Substitutions in a minibinder against a gammaproteobacterial recombinase

The target was a recombinase family protein from Gammaproteobacteria, or possibly one domain of it. The site was mostly helical, a long nonpolar surface with charged side chains toward one end. All structures and binding outcomes reported here were produced by a model, and none was measured.

Target sequence: MTQFIYGRTSTTKQNVDQQAKVMMEAYPLAEVRTEKASGKDMERPVLQSLLSEMVEGDSLIVYDLSRLGRNAIGVCTLAEELKQRGITLVIKTLGIDTSTPTGTMVLTTLAAVAQMEREMMLEKQAIGIERAKAEGKFKGKQQSEKTIAACEKAVRLMNENGLGKVDAAKAAGVSRATLYRYLNDVNQKRA

Starting binder, 65 residues: DEDDEPVIIEVLVEIENEDYEFEIVLPVPDRKLVKEAIRLISYILRFFLRQQGYDFRAYFSVRRQ

Computed backbone of the complex, before any changes:
């Protein structure tokens, strides 16, 4: 059972030593691995070598999420791999350890953000093609018609039946967050 | 004992006129844990979405299962 601190430098020298020092003081028995980043590339040969060296029961300790990848897709992929391999991921700035219930919440949030990133990339690709063909037709993703109809039902329940927002959302089958956003949008249009 | 209903944090993220929804299930309904969870979700959203240049707004709702 070995703890590994993984660090990644920019091309500037000044800040890596400070983060490494904080990390080594917090985890004095950990082995340190660092690599030098060149530009904005995705090359992480030291991390890849470290991942092939690690076994179940080991811990990977990083300063923050950015050390693991450029975007949520990459970080989520790695975090899920580590969980499946029984390797604990520790993220210093979050005070989180994926072996805990709070760590499970972090993984779920990462997966959601990664899915958002994937969907936004696909949407931009589709929008680019459609703009070349159909001018001005694609104004962005339209709200779900089902969601809009449900929010309208919730508003009717509030106005006609005297329900509070919480009860109206439940009765109409929408989340409270969705209803609050809808109400904010309606109020801003009228202002 | 206090194995009450799980708490569900509903998250709506609005990015450039697109809506994204997801839920976080907290099996232990501790008010401090719910508040910390919302803080962490917000941090992760800002960390990745803002870093990638996306403007977004997040809305949170808490309910019992």

The binder met the site with one helix and three strands. Each round was built on and compared with the reference, meaning the best design up to that point.

Round 1 combined E5K, A37G and S61R. The binder's loop residue Glu5 had no lasting contact, its helical Ala37 rested on target Met105, and its Ser61, in the third strand, lay against target Ala177. Bearing these substitutions, the binder was predicted to bind with about unchanged strength, and they were not kept. Gly37 only grazed target Met105, and neither Lys5 nor Arg61 found a partner. The binder shifted, losing its salt bridges to target Arg181 but bringing its Leu26 and Leu33 onto target Met105, which may have compensated.

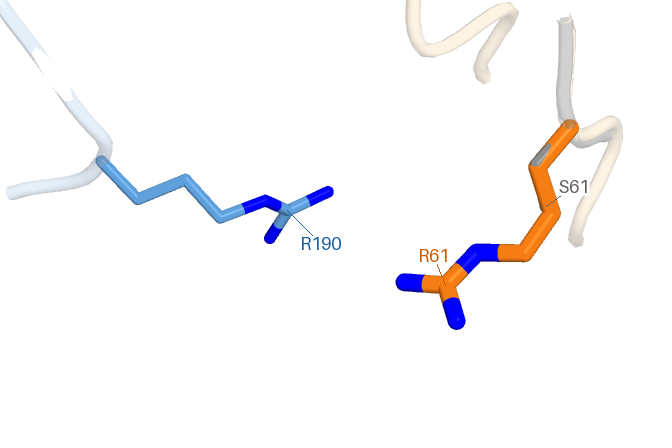
S61R near target Arg190, with the old binder laid onto the new pose, the old side chain in gray, the new one in orange and the target in blue. In every panel, a dashed line is a polar contact in that particular model; the description keeps to bonds found in a majority of the models.

Round 2 paired L26A with F48Y. The binder's loop residue Leu26 skimmed target Met105, while its helical Phe48 sat in a pocket formed by target Leu65, Asn71, Ala72, Val75, Leu110 and Val113. The substitutions were roughly neutral for predicted affinity, and the reference stood. Ala26 made no lasting contact, but Tyr48 retained the pocket contacts apart from Val75, suggesting that a similar aromatic ring could fill the same space.

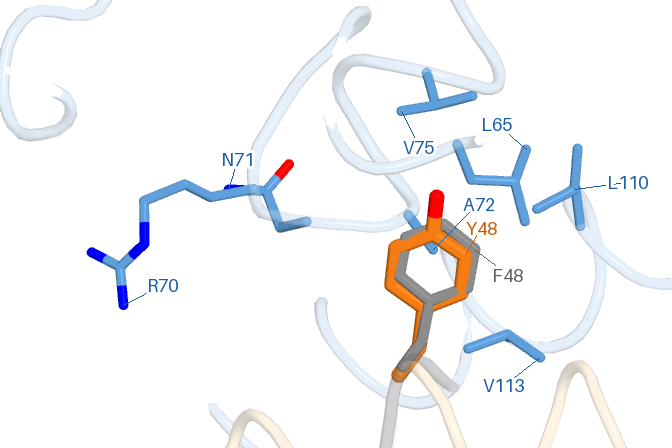
F48Y among target Leu65, Asn71, Ala72, Val75, Leu110 and Val113.

Round 3 introduced I24A, I44Q and F47Q. The binder's Ile24, in the second strand, touched target Met105 and Thr108. On its helix, Ile44 met target Val106 and Thr109, and Phe47 met target Leu65 and Ser66. Predicted binding was far down against the reference, and the variant was dropped. It could not be placed reliably on the target. Removing so much nonpolar surface probably undermined the interface, though no single substitution could be blamed.

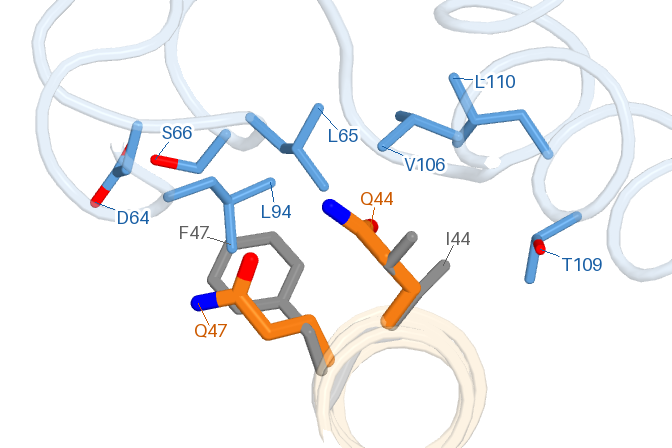
I44Q and F47Q, laid onto the earlier design's pose, near target Leu65, Ser66, Val106 and Thr109.

Round 4 tried E23R in the binder's second strand, where Glu23 only brushed target Thr108. Relative to the reference, this made an about equivalent binder in the prediction, and it was not kept. Arg23 stayed just as marginal, which probably explained why reversing the charge mattered so little.

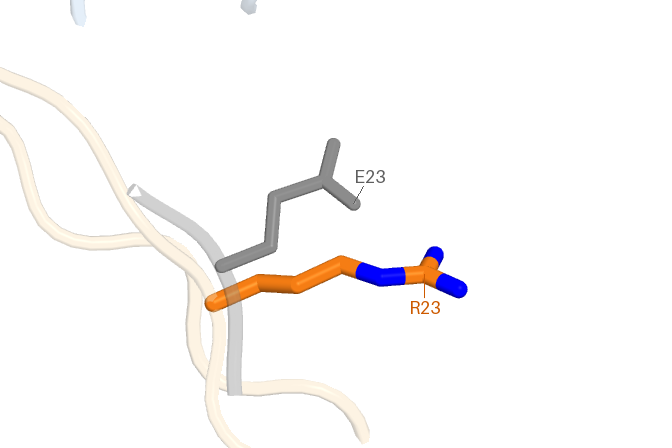
E23R, with no target residue near enough to be drawn.

Round 5 combined E10R, V13K and N17V. In the binder's first strand, Glu10 touched target Ser175 and hydrogen-bonded to the backbone of target Arg176, while Val13 lay on target Met116. Its loop residue Asn17 grazed target Gln143. The variant's modelled engagement with the target faded, and the reference stood. Arg10 and Val17 had no lasting partners, Lys13 lay against target Met120, and the shifted binder lost its salt bridges to target Arg181. Added positive charge may have suited this arginine-bearing region poorly.

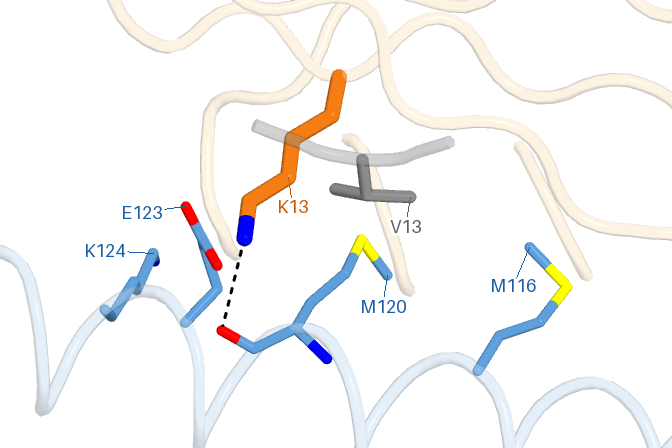
V13K beside target Met116, Met120, Glu123 and Lys124.

Round 6 paired E18W with F48R. The binder's Glu18, in the second strand, touched target Lys141 and sat near the like charge of target Glu123, while its Phe48 filled the pocket. The computed interaction lost much of its strength, and the variant was dropped. No reliable bound arrangement emerged. Placing a charge in a largely nonpolar pocket was a plausible cause, although the tryptophan's effect could not be separated.

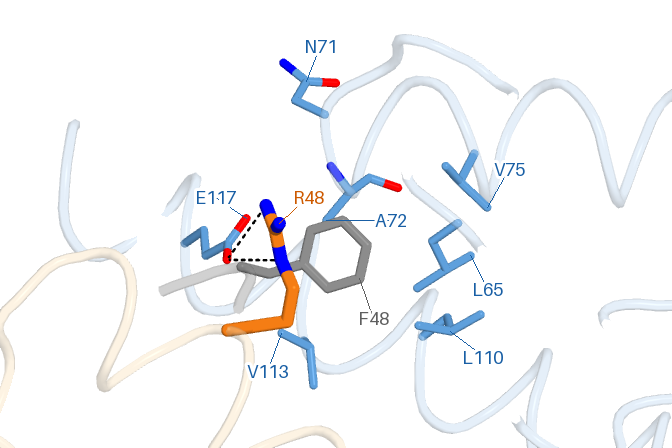
F48R among target Leu65, Ala72, Val75, Leu110, Val113 and Glu117.

Round 7 placed Y43F, L45I and F48H on the binder's helix. Tyr43 had rested on target Leu94, Leu45 had skimmed target Val113 and Met116, and Phe48 had occupied the pocket. Bearing these substitutions, the binder was predicted to bind far less strongly, and they were not kept. Its position on the target was uncertain. The smaller, more polar histidine ring was one suspect, but the other changes may have contributed.

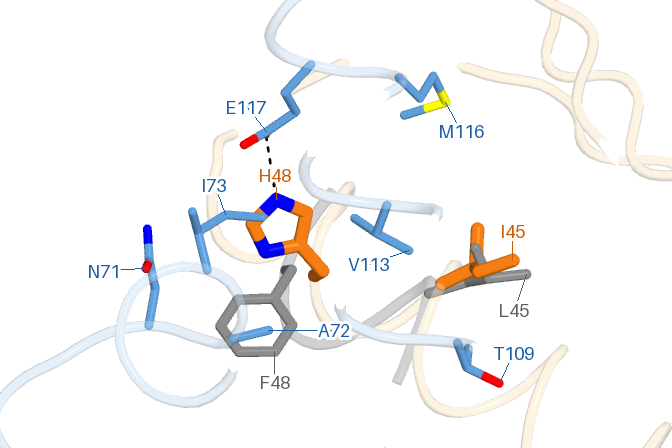
F48H and L45I near target Asn71, Ala72, Val113 and Met116.

Round 8 combined E10T, V13F and E18Y. The binder's Glu10 had contacted target Ser175 and Arg176, its Val13 target Met116, and its Glu18 target Lys141, close to target Glu123. The substitutions reduced predicted affinity, leaving the reference in place. Phe13 still met target Met116 and Tyr18 leaned on target Glu123, but Thr10 had no partner, and binder Asp19 lost its salt bridge to target Arg181. As in round 5, lost polar contacts may have outweighed the new packing.

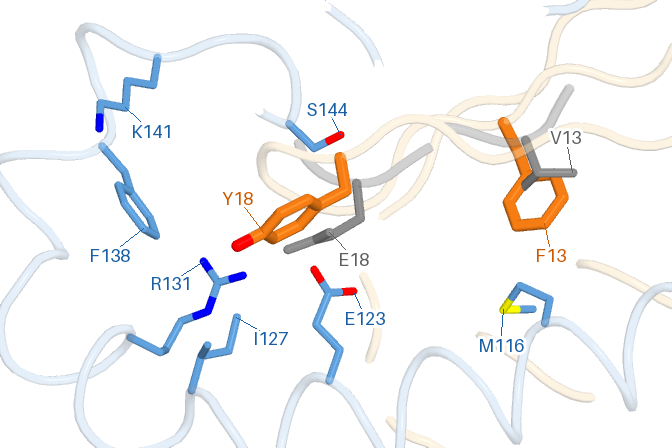
E18Y and V13F near target Met116, Glu123, Ile127 and Lys141.

Round 9 paired E18R with L49F. The binder's Glu18 faced target Glu123 and touched target Lys141, while its helical Leu49 scarcely reached target Val113 and Met120. Relative to the reference, the pair made a better predicted binder, and both were carried forward. Arg18 formed a salt bridge with target Glu123, and Phe49 settled against target Val113, Met116 and Met120, although binder Glu14 lost its bridge to target Arg181. Relief of charge repulsion, fuller nonpolar packing or both could have produced the gain.

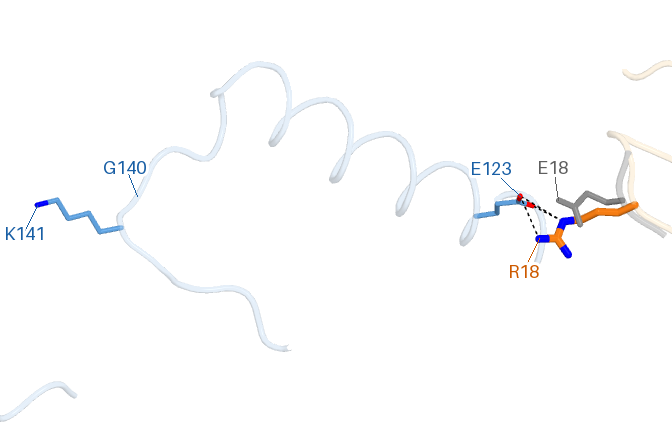
E18R beside target Glu123, Gly140 and Lys141.

Round 10 tried F48L alone, replacing the binder's ring in the pocket around target Leu65 and Leu110. The variant's modelled engagement weakened, and it was dropped. Leu48 reached target Leu65, Ala72 and Val113 but no longer Asn71, Val75 or Leu110. Nonpolar character alone therefore seemed insufficient without the ring's size and shape.

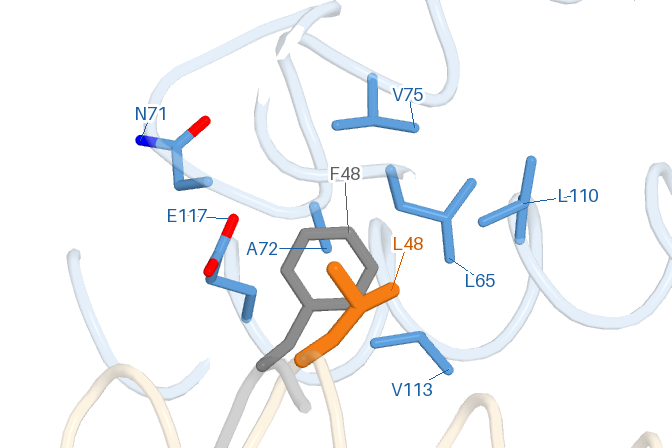
F48L among target Leu65, Asn71, Ala72, Val75, Leu110 and Val113.

Round 11 combined F47S and F48Q, replacing the binder's ring on target Leu65 and Ser66 and its neighbour in the pocket. The computed interaction lost strength against the reference, which was retained. Ser47 made no lasting contact. Gln48 touched target Ala72, Leu110 and Val113 and hydrogen-bonded to the Ala72 backbone, but that bond apparently did not repay the lost packing.

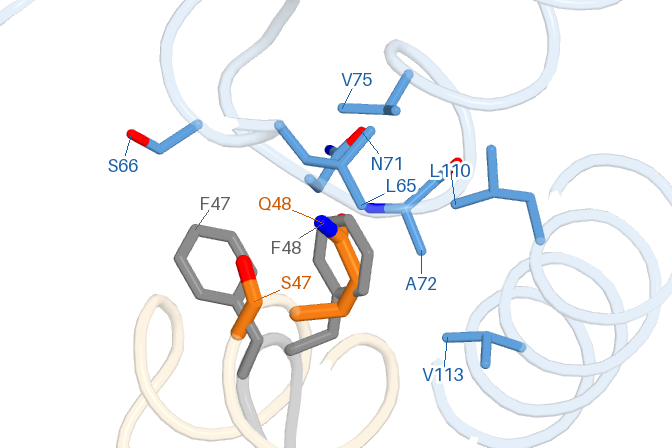
F48Q and F47S near target Leu65, Ser66, Ala72, Leu110 and Val113.

Round 12 introduced E21F, E23D and L40I. In the reference's second strand, Glu21 had no lasting contact and Glu23 brushed target Thr108, while its helical Leu40 lay on target Leu94, Ile96 and Met105. Predicted binding was up, and all three substitutions joined the reference. Phe21 had no steady partner, Asp23 remained marginal, and Ile40 met the same target residues as leucine, so the contacts did not explain the gain.

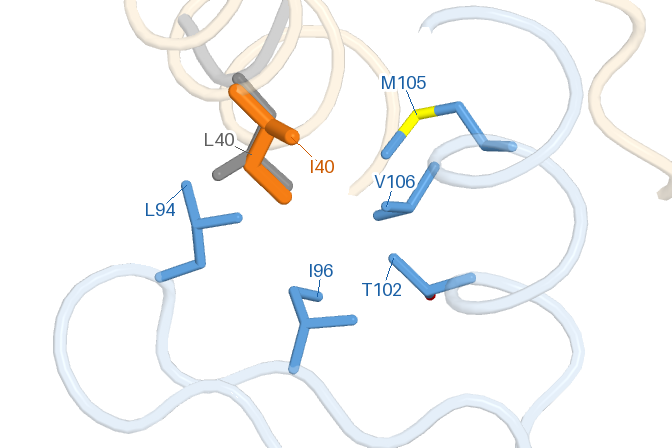
L40I near target Leu94, Ile96, Thr102, Met105 and Val106.

Round 13 paired R18H with A37V. In this reference, binder Arg18 only grazed target Glu123, and binder Ala37 rested on target Met105. Bearing both substitutions, the binder was expected to bind with much the same strength, and they were not kept. His18 hydrogen-bonded to target Glu123 and Val37 stayed on target Met105, so each appeared to be an adequate stand-in.

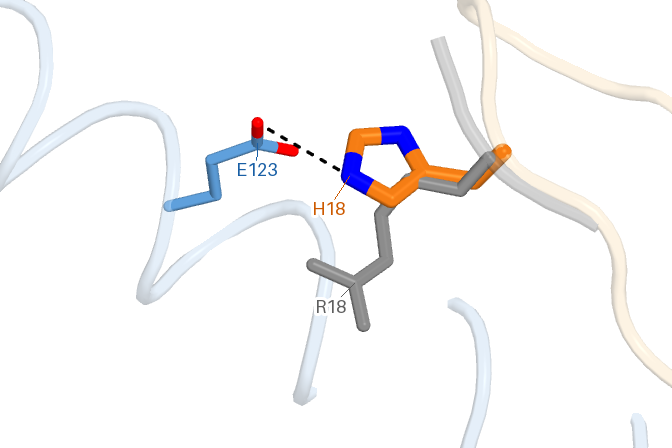
R18H beside target Glu123, with the old binder laid onto the new pose.

Round 14 combined R18K, L26R and F47I. The binder's Arg18 lightly touched target Glu123, its Leu26 now lay on target Met105, and its Phe47 covered target Leu65 and Ser66. Together the substitutions were about neutral for predicted affinity, and the reference stood. Lys18 and Arg26 kept their predecessors' contacts, and Ile47 additionally reached target Asp64. New packing along the binder's helix may have been offset by losses, including the hydrogen bond from its Gln52 to target Glu117.

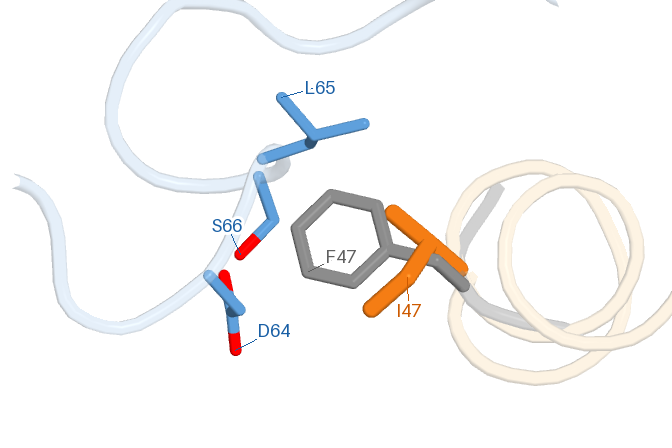
F47I near target Asp64, Leu65 and Ser66, with the old binder laid onto the new pose.

Round 15 tried I40F, where binder Ile40 sat against target Leu94, Ile96 and Met105. Relative to the reference, this made a poorer predicted binder, and it was dropped. Phe40 kept those partners and added target Val106 and Thr109, but binder Phe48 lost touch with target Leu65. The bulkier ring may have displaced the helix enough to impair its fit at the pocket.

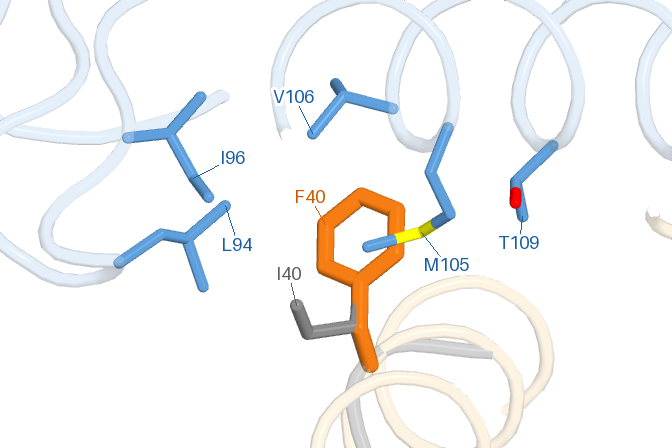
I40F near target Leu94, Ile96, Met105, Val106 and Thr109, with the old binder laid onto the new pose.

Round 16 paired F48R with Q52H. The binder's Phe48 occupied the pocket, and its Gln52, a helical turn away, hydrogen-bonded to target Glu117. The variant's modelled engagement faded sharply, and the reference was retained. Arg48 formed a salt bridge with target Glu117 but kept only Ala72 and Val113 from the pocket, while His52 scarcely reached target Glu117. The charge pair seemed a poor exchange for a filled pocket and the lost hydrogen bond.

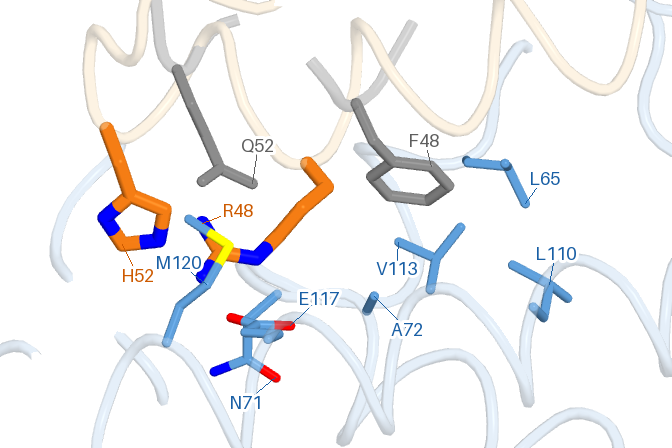
F48R and Q52H near target Leu65, Ala72, Val113, Glu117 and Met120.

Round 17 tried F47I alone, where binder Phe47 lay on target Leu65 and Ser66. The computed interaction gained strength, and the variant became the reference. Ile47 kept both contacts and added target Asp64. Elsewhere, binder Glu16 gained a salt bridge to target Lys124 and binder Tyr20 a hydrogen bond to target Glu123, though binder Ile24 and Phe48 lost some packing. The compact side chain may have let the binder seat better. Since F47I brought no net gain in round 14, R18K, L26R or both had probably cancelled its benefit there.

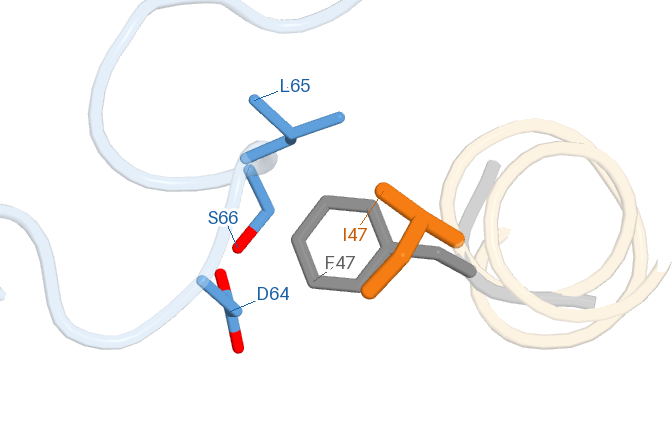
F47I beside target Asp64, Leu65 and Ser66, with the old binder superimposed on the new pose.

The round 17 design was the best overall, carrying E18R, E21F, E23D, L40I, F47I and L49F. It was predicted to bind far better than the starting binder, and its interface was modelled with confidence.

Final binder: DEDDEPVIIEVLVEIENRDYFFDIVLPVPDRKLVKEAIRIISYILRIFFRQQGYDFRAYFSVRRQ

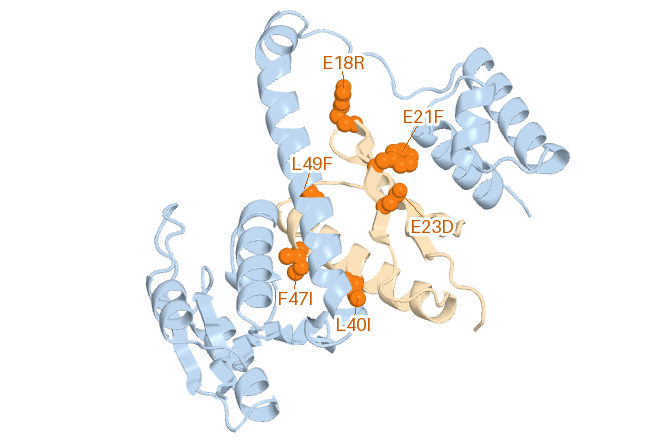
The whole final complex, with the target pale blue, the binder pale orange and the side chains that differ from the start as orange spheres.

The predictions favored a binder helix with a closely fitted nonpolar face. The clearest preference was for a six-membered aromatic ring at binder position 48, in the pocket around target Leu65, Ala72, Val75 and Leu110: phenylalanine served, tyrosine appeared tolerable, and leucine fell short. Isoleucine was favored over phenylalanine at binder position 40, against target Leu94, Ile96 and Met105, and at position 47, against target Asp64, Leu65 and Ser66. The binder's Ile44 and Phe49 extended this face along the target helix from Val106 to Met120, although neither was tested alone.

Around that core, the favored designs kept binder Glu10, Glu14 and Asp19 toward the target's Arg176 to Arg181 stretch, and Val13 on target Met116. They offered target Glu123 a positive or hydrogen-bonding partner from binder position 18, though the evidence for these strand positions came from combined substitutions. Binder positions 23 and 37 appeared tolerant. The predictions argued against charged or smaller polar residues at binder position 48, polar replacements at 44 and 47, extra bulk at 40, and trading pocket packing for a hydrogen bond or salt bridge.